Mutating a Nanobody Against a HicA Family Toxin

The target is a HicA family addiction module toxin from Candidatus Woesebacteria, or possibly one domain of it. Its binding site spans a helix and neighboring strands, where lysines and arginines surround a hydrophobic patch of valines and a phenylalanine.

Target sequence: MAKLPVITARETLKKLRKSGMVVVRKTGSHFILRGSKGRYASVPMHSRVTLKKGTLKNILKGAQLSADKFKKL

Starting nanobody: QVQLVESGGGLVQAGGSLRLSCAASGSISRFLQMGWYRQAPGKQRELVAVIDSDDLTLYADSVEGRSTISSDNAKNTVYLQLSSLKPEDTAVYYCNAIARSRRNRGELVYYWGQGTQVTVSS

A model of the two together, with the target as the first chain:
Amino acid sequence: MAKLPVITARETLKKLRKSGMVVVRKTGSHFILRGSKGRYASVPMHSRVTLKKGTLKNILKGAQLSADKFKKL
Amino acid sequence: QVQLVESGGGLVQAGGSLRLSCAASGSISRFLQMGWYRQAPGKQRELVAVIDSDDLTLYADSVEGRSTISSDNAKNTVYLQLSSLKPEDTAVYYCNAIARSRRNRGELVYYWGQGTQVTVSS
């Protein structure tokens, strides 16, 4: 499996929207996104630092994206 | 059903500008997001710009600073103003819209237009 990238919440949001997900609500510092086929993500946007790898892993699992596909977005 | 109609494409000199429009018609609920993708010959379709119902926008890096997306939610219409056009912007531009399914509230429905050609000559 390809390594998870070092990436910010803002760039992650950009890639998720490129993949066809849309923001459906904002809760505190989190942007909640949905896509087709039950795709879902919660992206914490309250800082400009890179996402922790565990957080990114959970986002990609919910968005049903591999690390390889995500990097190429 | 829902039909997306693009207009405003054409042939333009490098450095010029175009305004693309996309209007939705048919059985309309408010869209969660509308926007534009493009596909150049031999390349994959790529995002150009999108705007959601809260006016949150996203631009591709290649057009940021040279483009503006806006919406008229009362008319279910989205506009893309492109300026400082380059030959690299030559592509078919597709309107896209995303709405909630009426039958399944957790599902999204994706709509695509037929595309409008933009050709930028040097």
């Amino acid at each position: 499996m390809a390594k998870l990238p070092v990436i910010t919440a803002r760039e992650t949001l950009k890639k998720l929207r490129k993949s066809g997900m849309v923001v459906v609500r904002k809760t505190g510092s989190h942007f909640i996104l949905r896509g087709s086929k039950g795709r879902y993500a919660s992206v914490p946007m309250h800082s400009r630092v890179t996402l922790k790898k565990g957080t990114l892993k959970n986002i990609l699992k919910g968005a049903q994206l591999s690390a390889d596909k995500f990097k190429k977005l | 059903q829902v039909q997306l109609v693009e207009s405003g494409g054409g042939l333009v000199q490098a450095g010029g500008s175009l305004r693309l429009s996309c209007a939705a018609s048919g059985s309309i609920s408010r869209f969660l997001q509308m926007g534009w993708y493009r596909q150049a010959p031999g390349k994959q379709r790529e995002l150009v710009a999108v705007i959601d119902s809260d006016d949150l926008t996203l631009y591709a890096d290649s057009v940021e600073g040279r483009s503006t997306i806006s919406s008229d939610n009362a008319k279910n219409t989205v506009y893309l103003q492109l300026s400082s056009l380059k030959p690299e912007d030559t592509a078919v531009y597709y309107c896209n819209a995303i709405a909630r399914s009426r039958r399944n509230r957790g599902e999204l429905v994706y709509y695509w237009g037929q595309g409008t050609q933009v050709t930028v000559s040097s």

Residues are numbered sequentially along each chain, without an antibody numbering scheme. All structures and changes in binding described here come from computation, not experiment. Each variant carries a mutation in one of the nanobody's binding loops (CDR1 to CDR3) and is compared with the reference, the best design up to that point.

1. Ile98→Tyr, in CDR3, gives a poorer predicted binder than the starting design. The isoleucine rests against target Val22, whereas the tyrosine variant cannot be placed reliably on the target. The ring may be too bulky for this hydrophobic contact.

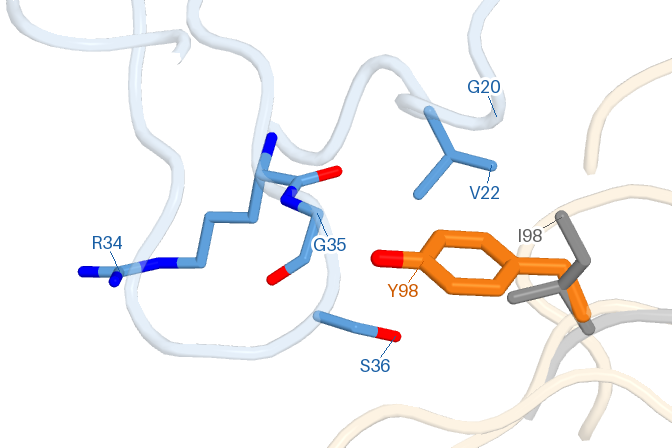
Ile98→Tyr overlaid on the reference pose near target Val22, Arg34 and Ser36, with the old side chain gray, the new one orange and target residues blue. These views use one predicted model apiece and draw its polar contacts as dashes; the discussion ignores those that don't recur across predictions.

2. Leu108→Thr, also in CDR3, comes out behind in the prediction. Leucine lies against target Arg34 and Gly35, and with threonine the model finds no convincing binding position. A shorter, more polar side chain probably covers this surface less well.

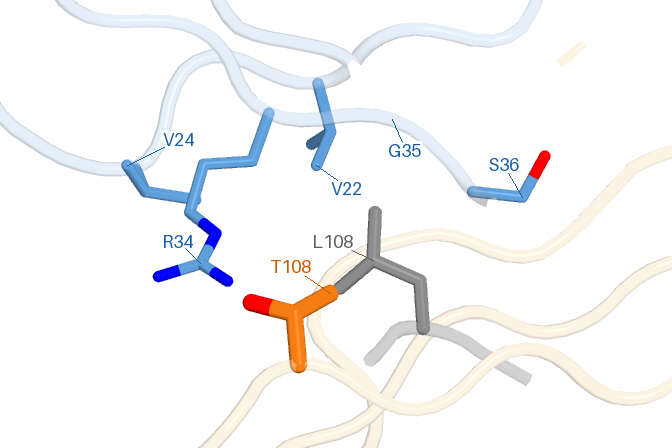
Leu108→Thr beside target Val22, Arg34 and Gly35.

3. Asp54→Phe, in CDR2, makes a far better predicted binder and becomes the reference. Aspartate forms a salt bridge with target Lys26, while the ring lies along the target strand across Val23, Val24, Arg25 and Lys26. Nanobody Leu32 also gains contact with target Val24, and the backbone of nanobody Thr57 gains a hydrogen bond to target Arg17. Broad packing appears to be worth more here than the ion pair.

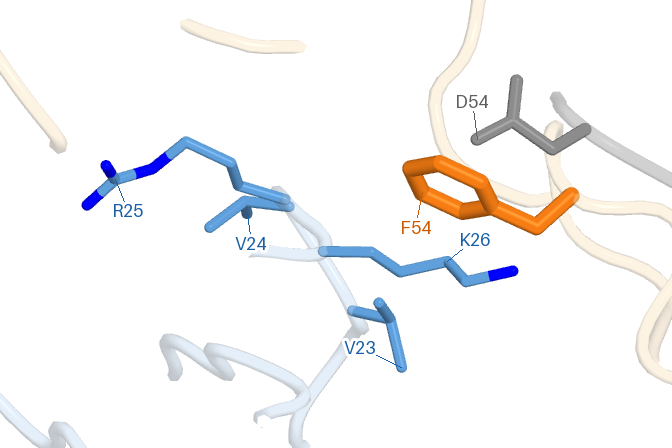
Asp54→Phe beside target Val23, Val24, Arg25 and Lys26.

4. Thr57→Ser, in CDR2, is far inferior by the score. The backbone hydrogen bond to target Arg17 disappears, and serine makes no lasting contact with the target. Since the side chains differ by just a methyl group, threonine's branching may help hold the backbone in its bonding position.

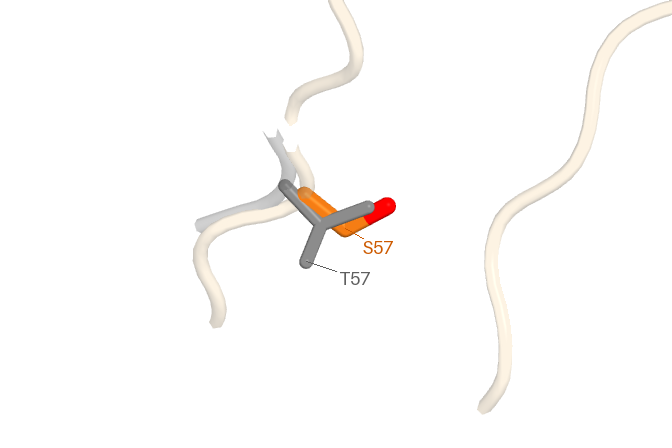
Thr57→Ser, with the reference overlaid on the variant's pose and no target residue near enough to show.

5. Leu56→Tyr, in CDR2, comes out about level in the prediction, so leucine stays. Both residues touch target Phe31 and bond to target Arg17 through their backbone. Tyrosine adds a hydrogen bond to target Lys26, and the backbone of nanobody Gly106 gains one to target Arg34. These additions may only offset the cost of accommodating a ring.

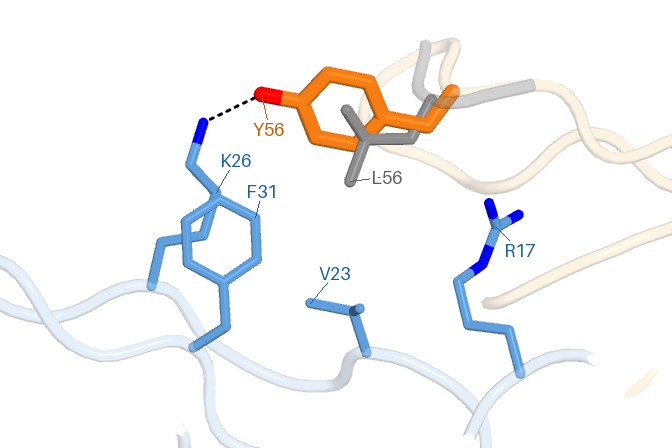
Leu56→Tyr among target Arg17, Val23, Lys26 and Phe31.

6. With Gly106→Asp, in CDR3, the variant is superior by the score, and the reference now carries both Phe54 and Asp106. Glycine only grazes target Arg34, whereas aspartate rests against it and forms a salt bridge. The negative charge may also ease repulsion between that arginine and nearby nanobody Arg100.

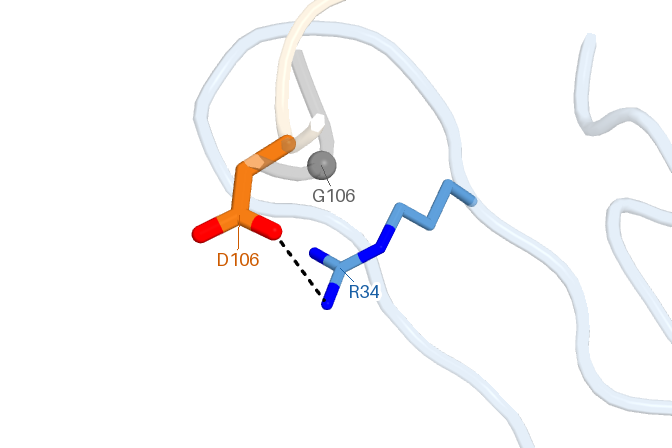
Gly106→Asp beside target Arg34.

7. Phe54→Asp, which restores the original CDR2 residue, falls far behind in the prediction. The salt bridge to target Lys26 returns, but the packing along the strand is lost and the nanobody shifts. Nanobody Leu32 and Leu56 leave target Val24 and Phe31, respectively, and nanobody Asp52 loses its salt bridge to target Arg17. The ring thus seems to support contacts well beyond its own.

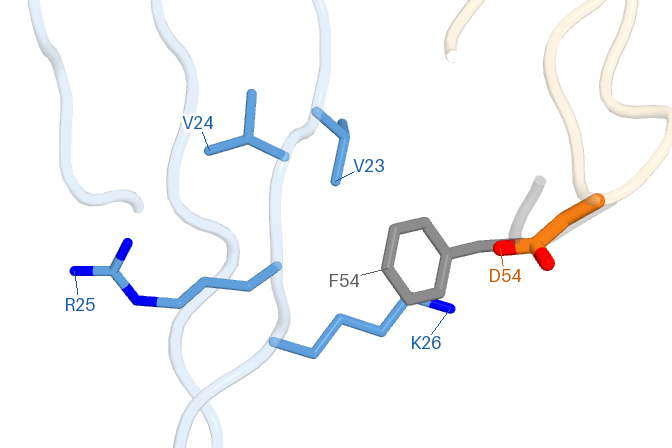
Phe54→Asp alongside target Val23 through Lys26.

8. Gln33→Ile, in CDR1, yields a much poorer predicted binder. In the reference, glutamine only brushes target Arg17 and Val22, yet the variant has no dependable modelled pose. Such light contacts do not explain so large a loss.

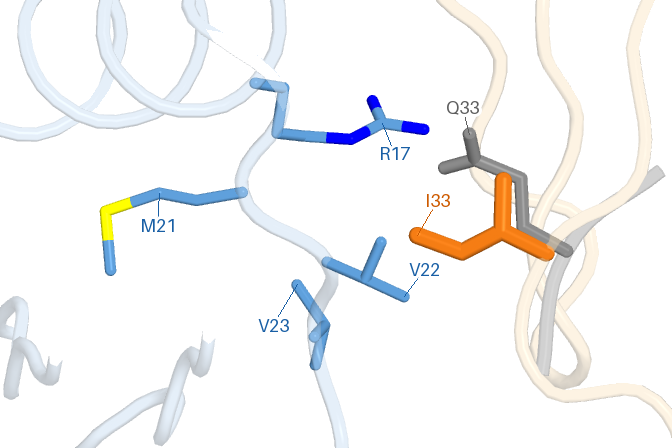
Gln33→Ile overlaid on the reference pose near target Arg17, Met21, Val22 and Val23.

9. Phe54→Ile is markedly inferior by the score. Isoleucine keeps no stable contact where the ring spans target Val23 to Lys26. The nanobody moves, its Asp52 parting from target Arg17 and its Leu56 from target Phe31. Hydrophobicity alone appears insufficient without the reach and flat face of the ring.

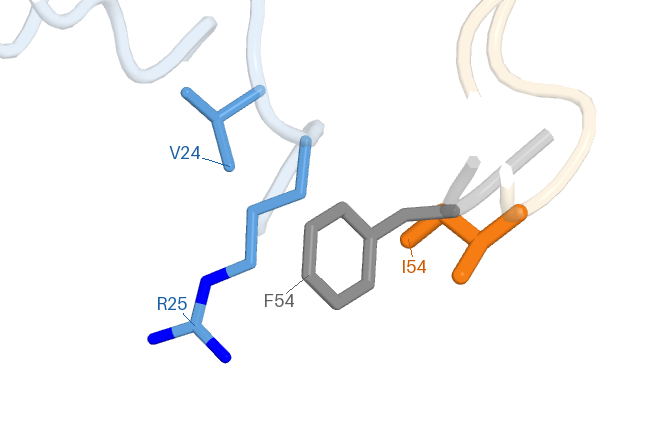
Phe54→Ile near target Val24 and Arg25, with the reference overlaid on the variant's pose.

10. The Thr57→Asp variant comes out behind in the prediction. The backbone hydrogen bond to target Arg17 gives way to a glancing contact, despite the opposite charges. Elsewhere, nanobody Asp61 pairs with target Lys14 and nanobody Leu108 meets target Arg34, but nanobody Leu58 leaves target Lys18. Nanobody Arg100 trades packing against target Val24 for a hydrogen bond to that residue's backbone. As with serine, losing the bond to Arg17 is a plausible cause.

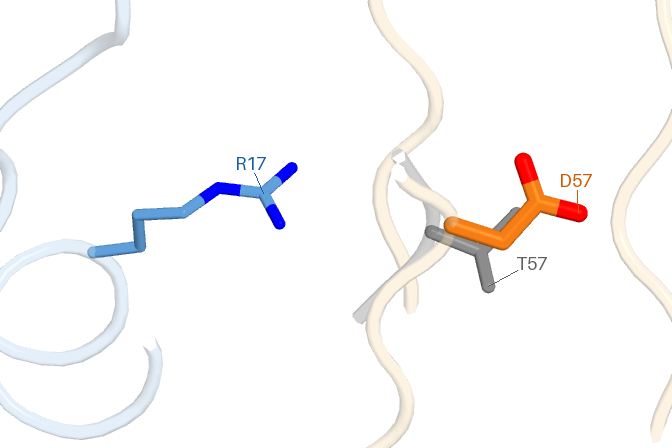
Thr57→Asp beside target Arg17.

11. Leu58→Ile, in CDR2, is a poorer predicted binder than the reference. Both isomers lie against Lys14, Arg17 and Lys18 of the target helix, and nanobody Gln33 even gains a hydrogen bond to that arginine. The contacts leave this result unexplained.

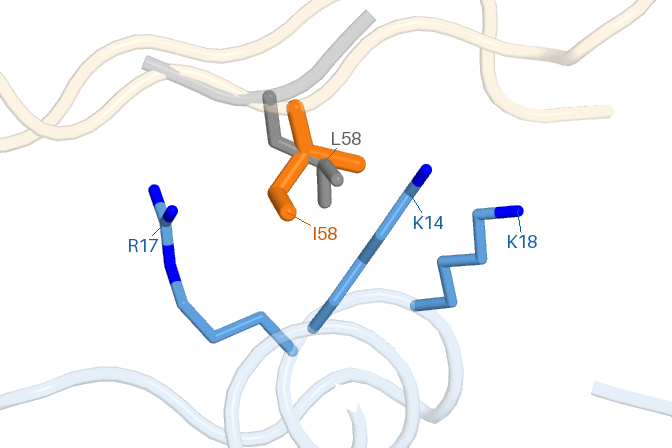
Leu58→Ile against target Lys14, Arg17 and Lys18.

12. By the score, Leu56→Ile is inferior to the reference. The backbone bond to target Arg17 and the contact with target Phe31 both survive, but nanobody Arg100 no longer rests on target Val24. Branching closer to the backbone may subtly alter how the nanobody sits.

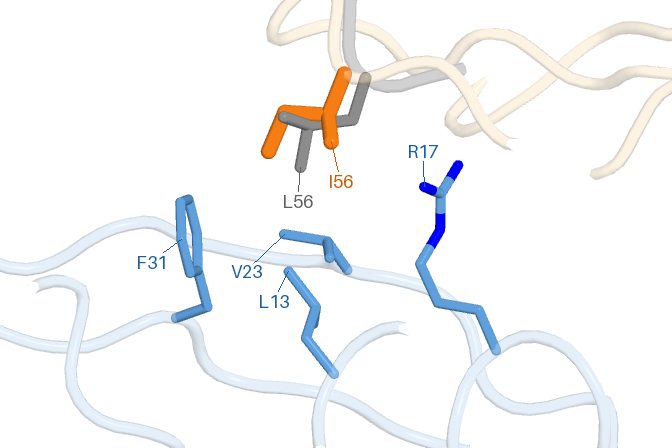
Leu56→Ile among target Leu13, Arg17, Val23 and Phe31.

13. Leu56→Phe comes out far behind in the prediction. The nanobody changes position, and the ring merely skims target Val24, giving up leucine's interactions with target Arg17 and Phe31. Tyrosine is tolerated here in the earlier reference, which suggests that its hydroxyl, by bonding to target Lys26, compensates for an otherwise awkward ring.

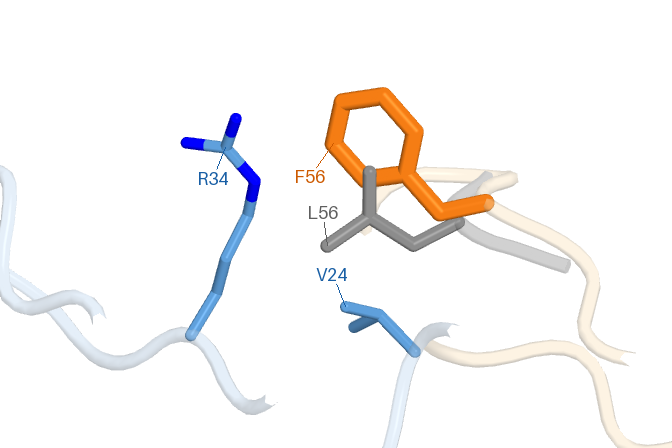
Leu56→Phe near target Val24 and Arg34, with the reference overlaid on the variant's pose.

14. Phe54→Leu produces a much poorer predicted binder. Leucine touches target Phe31 instead of following the target strand from Val23 to Lys26. Together with the aspartate and isoleucine results, this points to a need for a broad aromatic surface at this position.

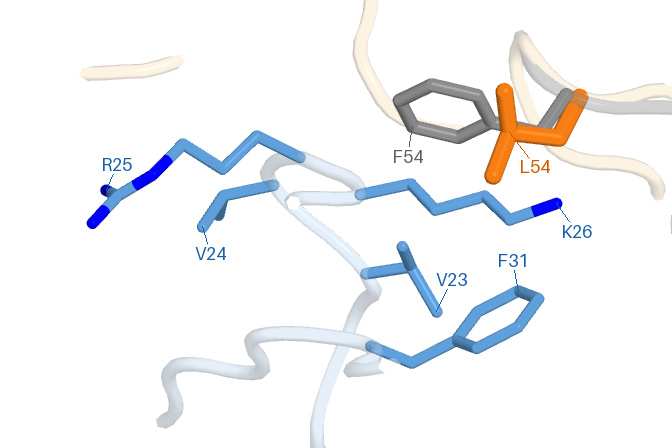
Phe54→Leu with target Val23 through Lys26 and Phe31.

15. Leu32→Lys, in CDR1, is greatly inferior by the score. Leucine covers target Val22 and Val24, while the lysine variant settles into no trustworthy arrangement with the target. Burying a charge against valines is likely to be costly, especially on a surface that is already positive.

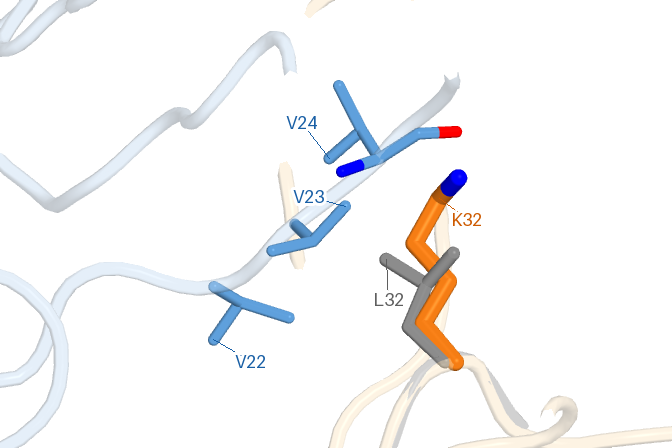
Leu32→Lys overlaid on the reference pose near target Val22, Val23 and Val24.

16. Leu58→Phe leaves the variant far behind in the prediction. The ring still touches target Lys14 and Arg17 but loses Lys18, and nanobody Leu56 and Thr57 both lose their backbone bonds to target Arg17. New salt bridges join nanobody Asp61 and Glu64 to target Lys14 and Arg10, respectively, and nanobody Tyr110 bonds to the backbone of target Gly20. These outlying gains apparently cannot replace the interactions around Arg17.

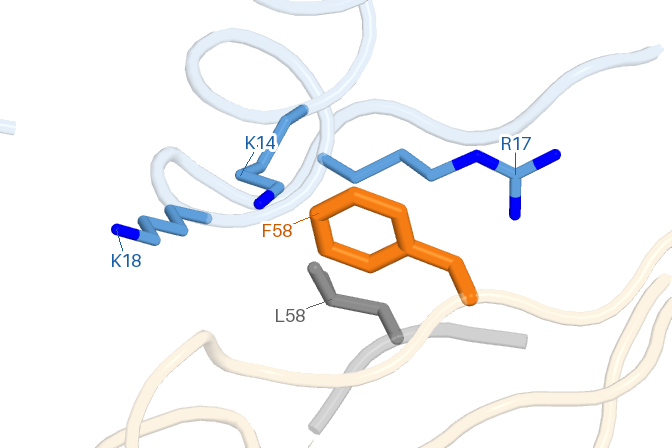
Leu58→Phe beside target Lys14, Arg17 and Lys18.

17. The Leu58→Tyr variant is a far poorer predicted binder. Like phenylalanine, tyrosine reaches target Lys14 and Arg17 but not Lys18. Nanobody Leu56 loses its backbone bond to target Arg17, and nanobody Arg100 loses contact with target Val24. Either ring probably crowds the helix enough to disturb the adjacent CDR2 backbone.

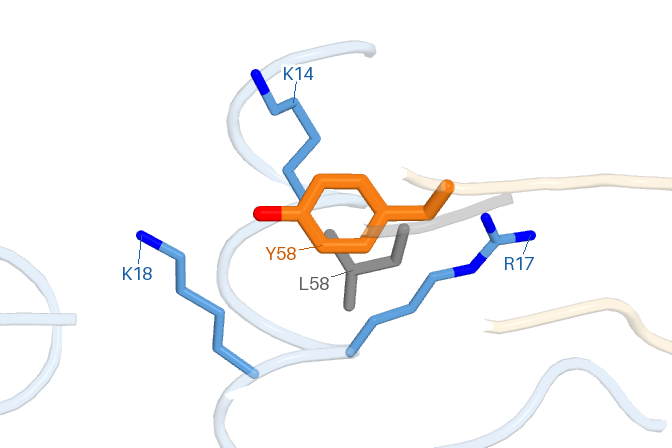
Leu58→Tyr beside target Lys14, Arg17 and Lys18.

The best design overall is variant 6, which carries Asp54→Phe + Gly106→Asp. It is a far better predicted binder than the starting nanobody, although confidence in its modelled interface is only moderate.

Final nanobody: QVQLVESGGGLVQAGGSLRLSCAASGSISRFLQMGWYRQAPGKQRELVAVIDSFDLTLYADSVEGRSTISSDNAKNTVYLQLSSLKPEDTAVYYCNAIARSRRNRDELVYYWGQGTQVTVSS

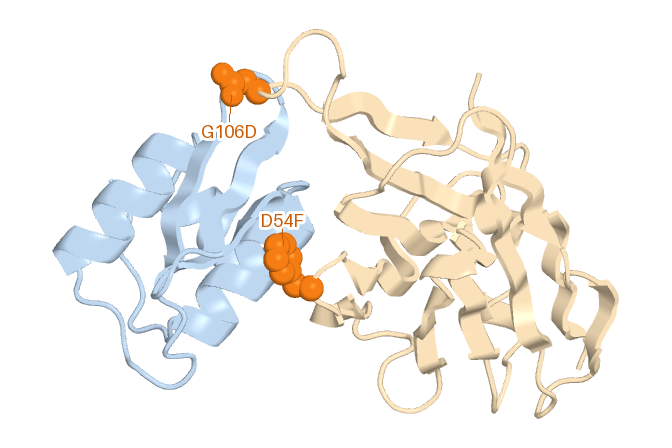
The whole final complex, with the target pale blue, the nanobody pale orange and the side chains from Asp54→Phe + Gly106→Asp as orange spheres.

For this target, the predictions favor an interface built around nanobody CDR2. Position 54 calls for an aromatic ring along the target strand from Val23 to Lys26. Leucine at 56, with tyrosine a tolerated alternative, and threonine at 57 present their backbones to target Arg17, which also pairs with nanobody Asp52. Leucine at 58 suits the long side chains of the target helix. Outside CDR2, the predictions favor aliphatic residues at 32, 98 and 108 over the target's valines, an acidic residue at 106 facing target Arg34, and keeping glutamine at 33.

They disfavor aspartate or aliphatic substitutes at 54, isoleucine or phenylalanine at 56, isoleucine or rings at 58, and charged or more polar residues over the valine patch. Mutations that sacrifice the backbone hydrogen bonds to target Arg17 are expected to weaken binding, even when new salt bridges form elsewhere.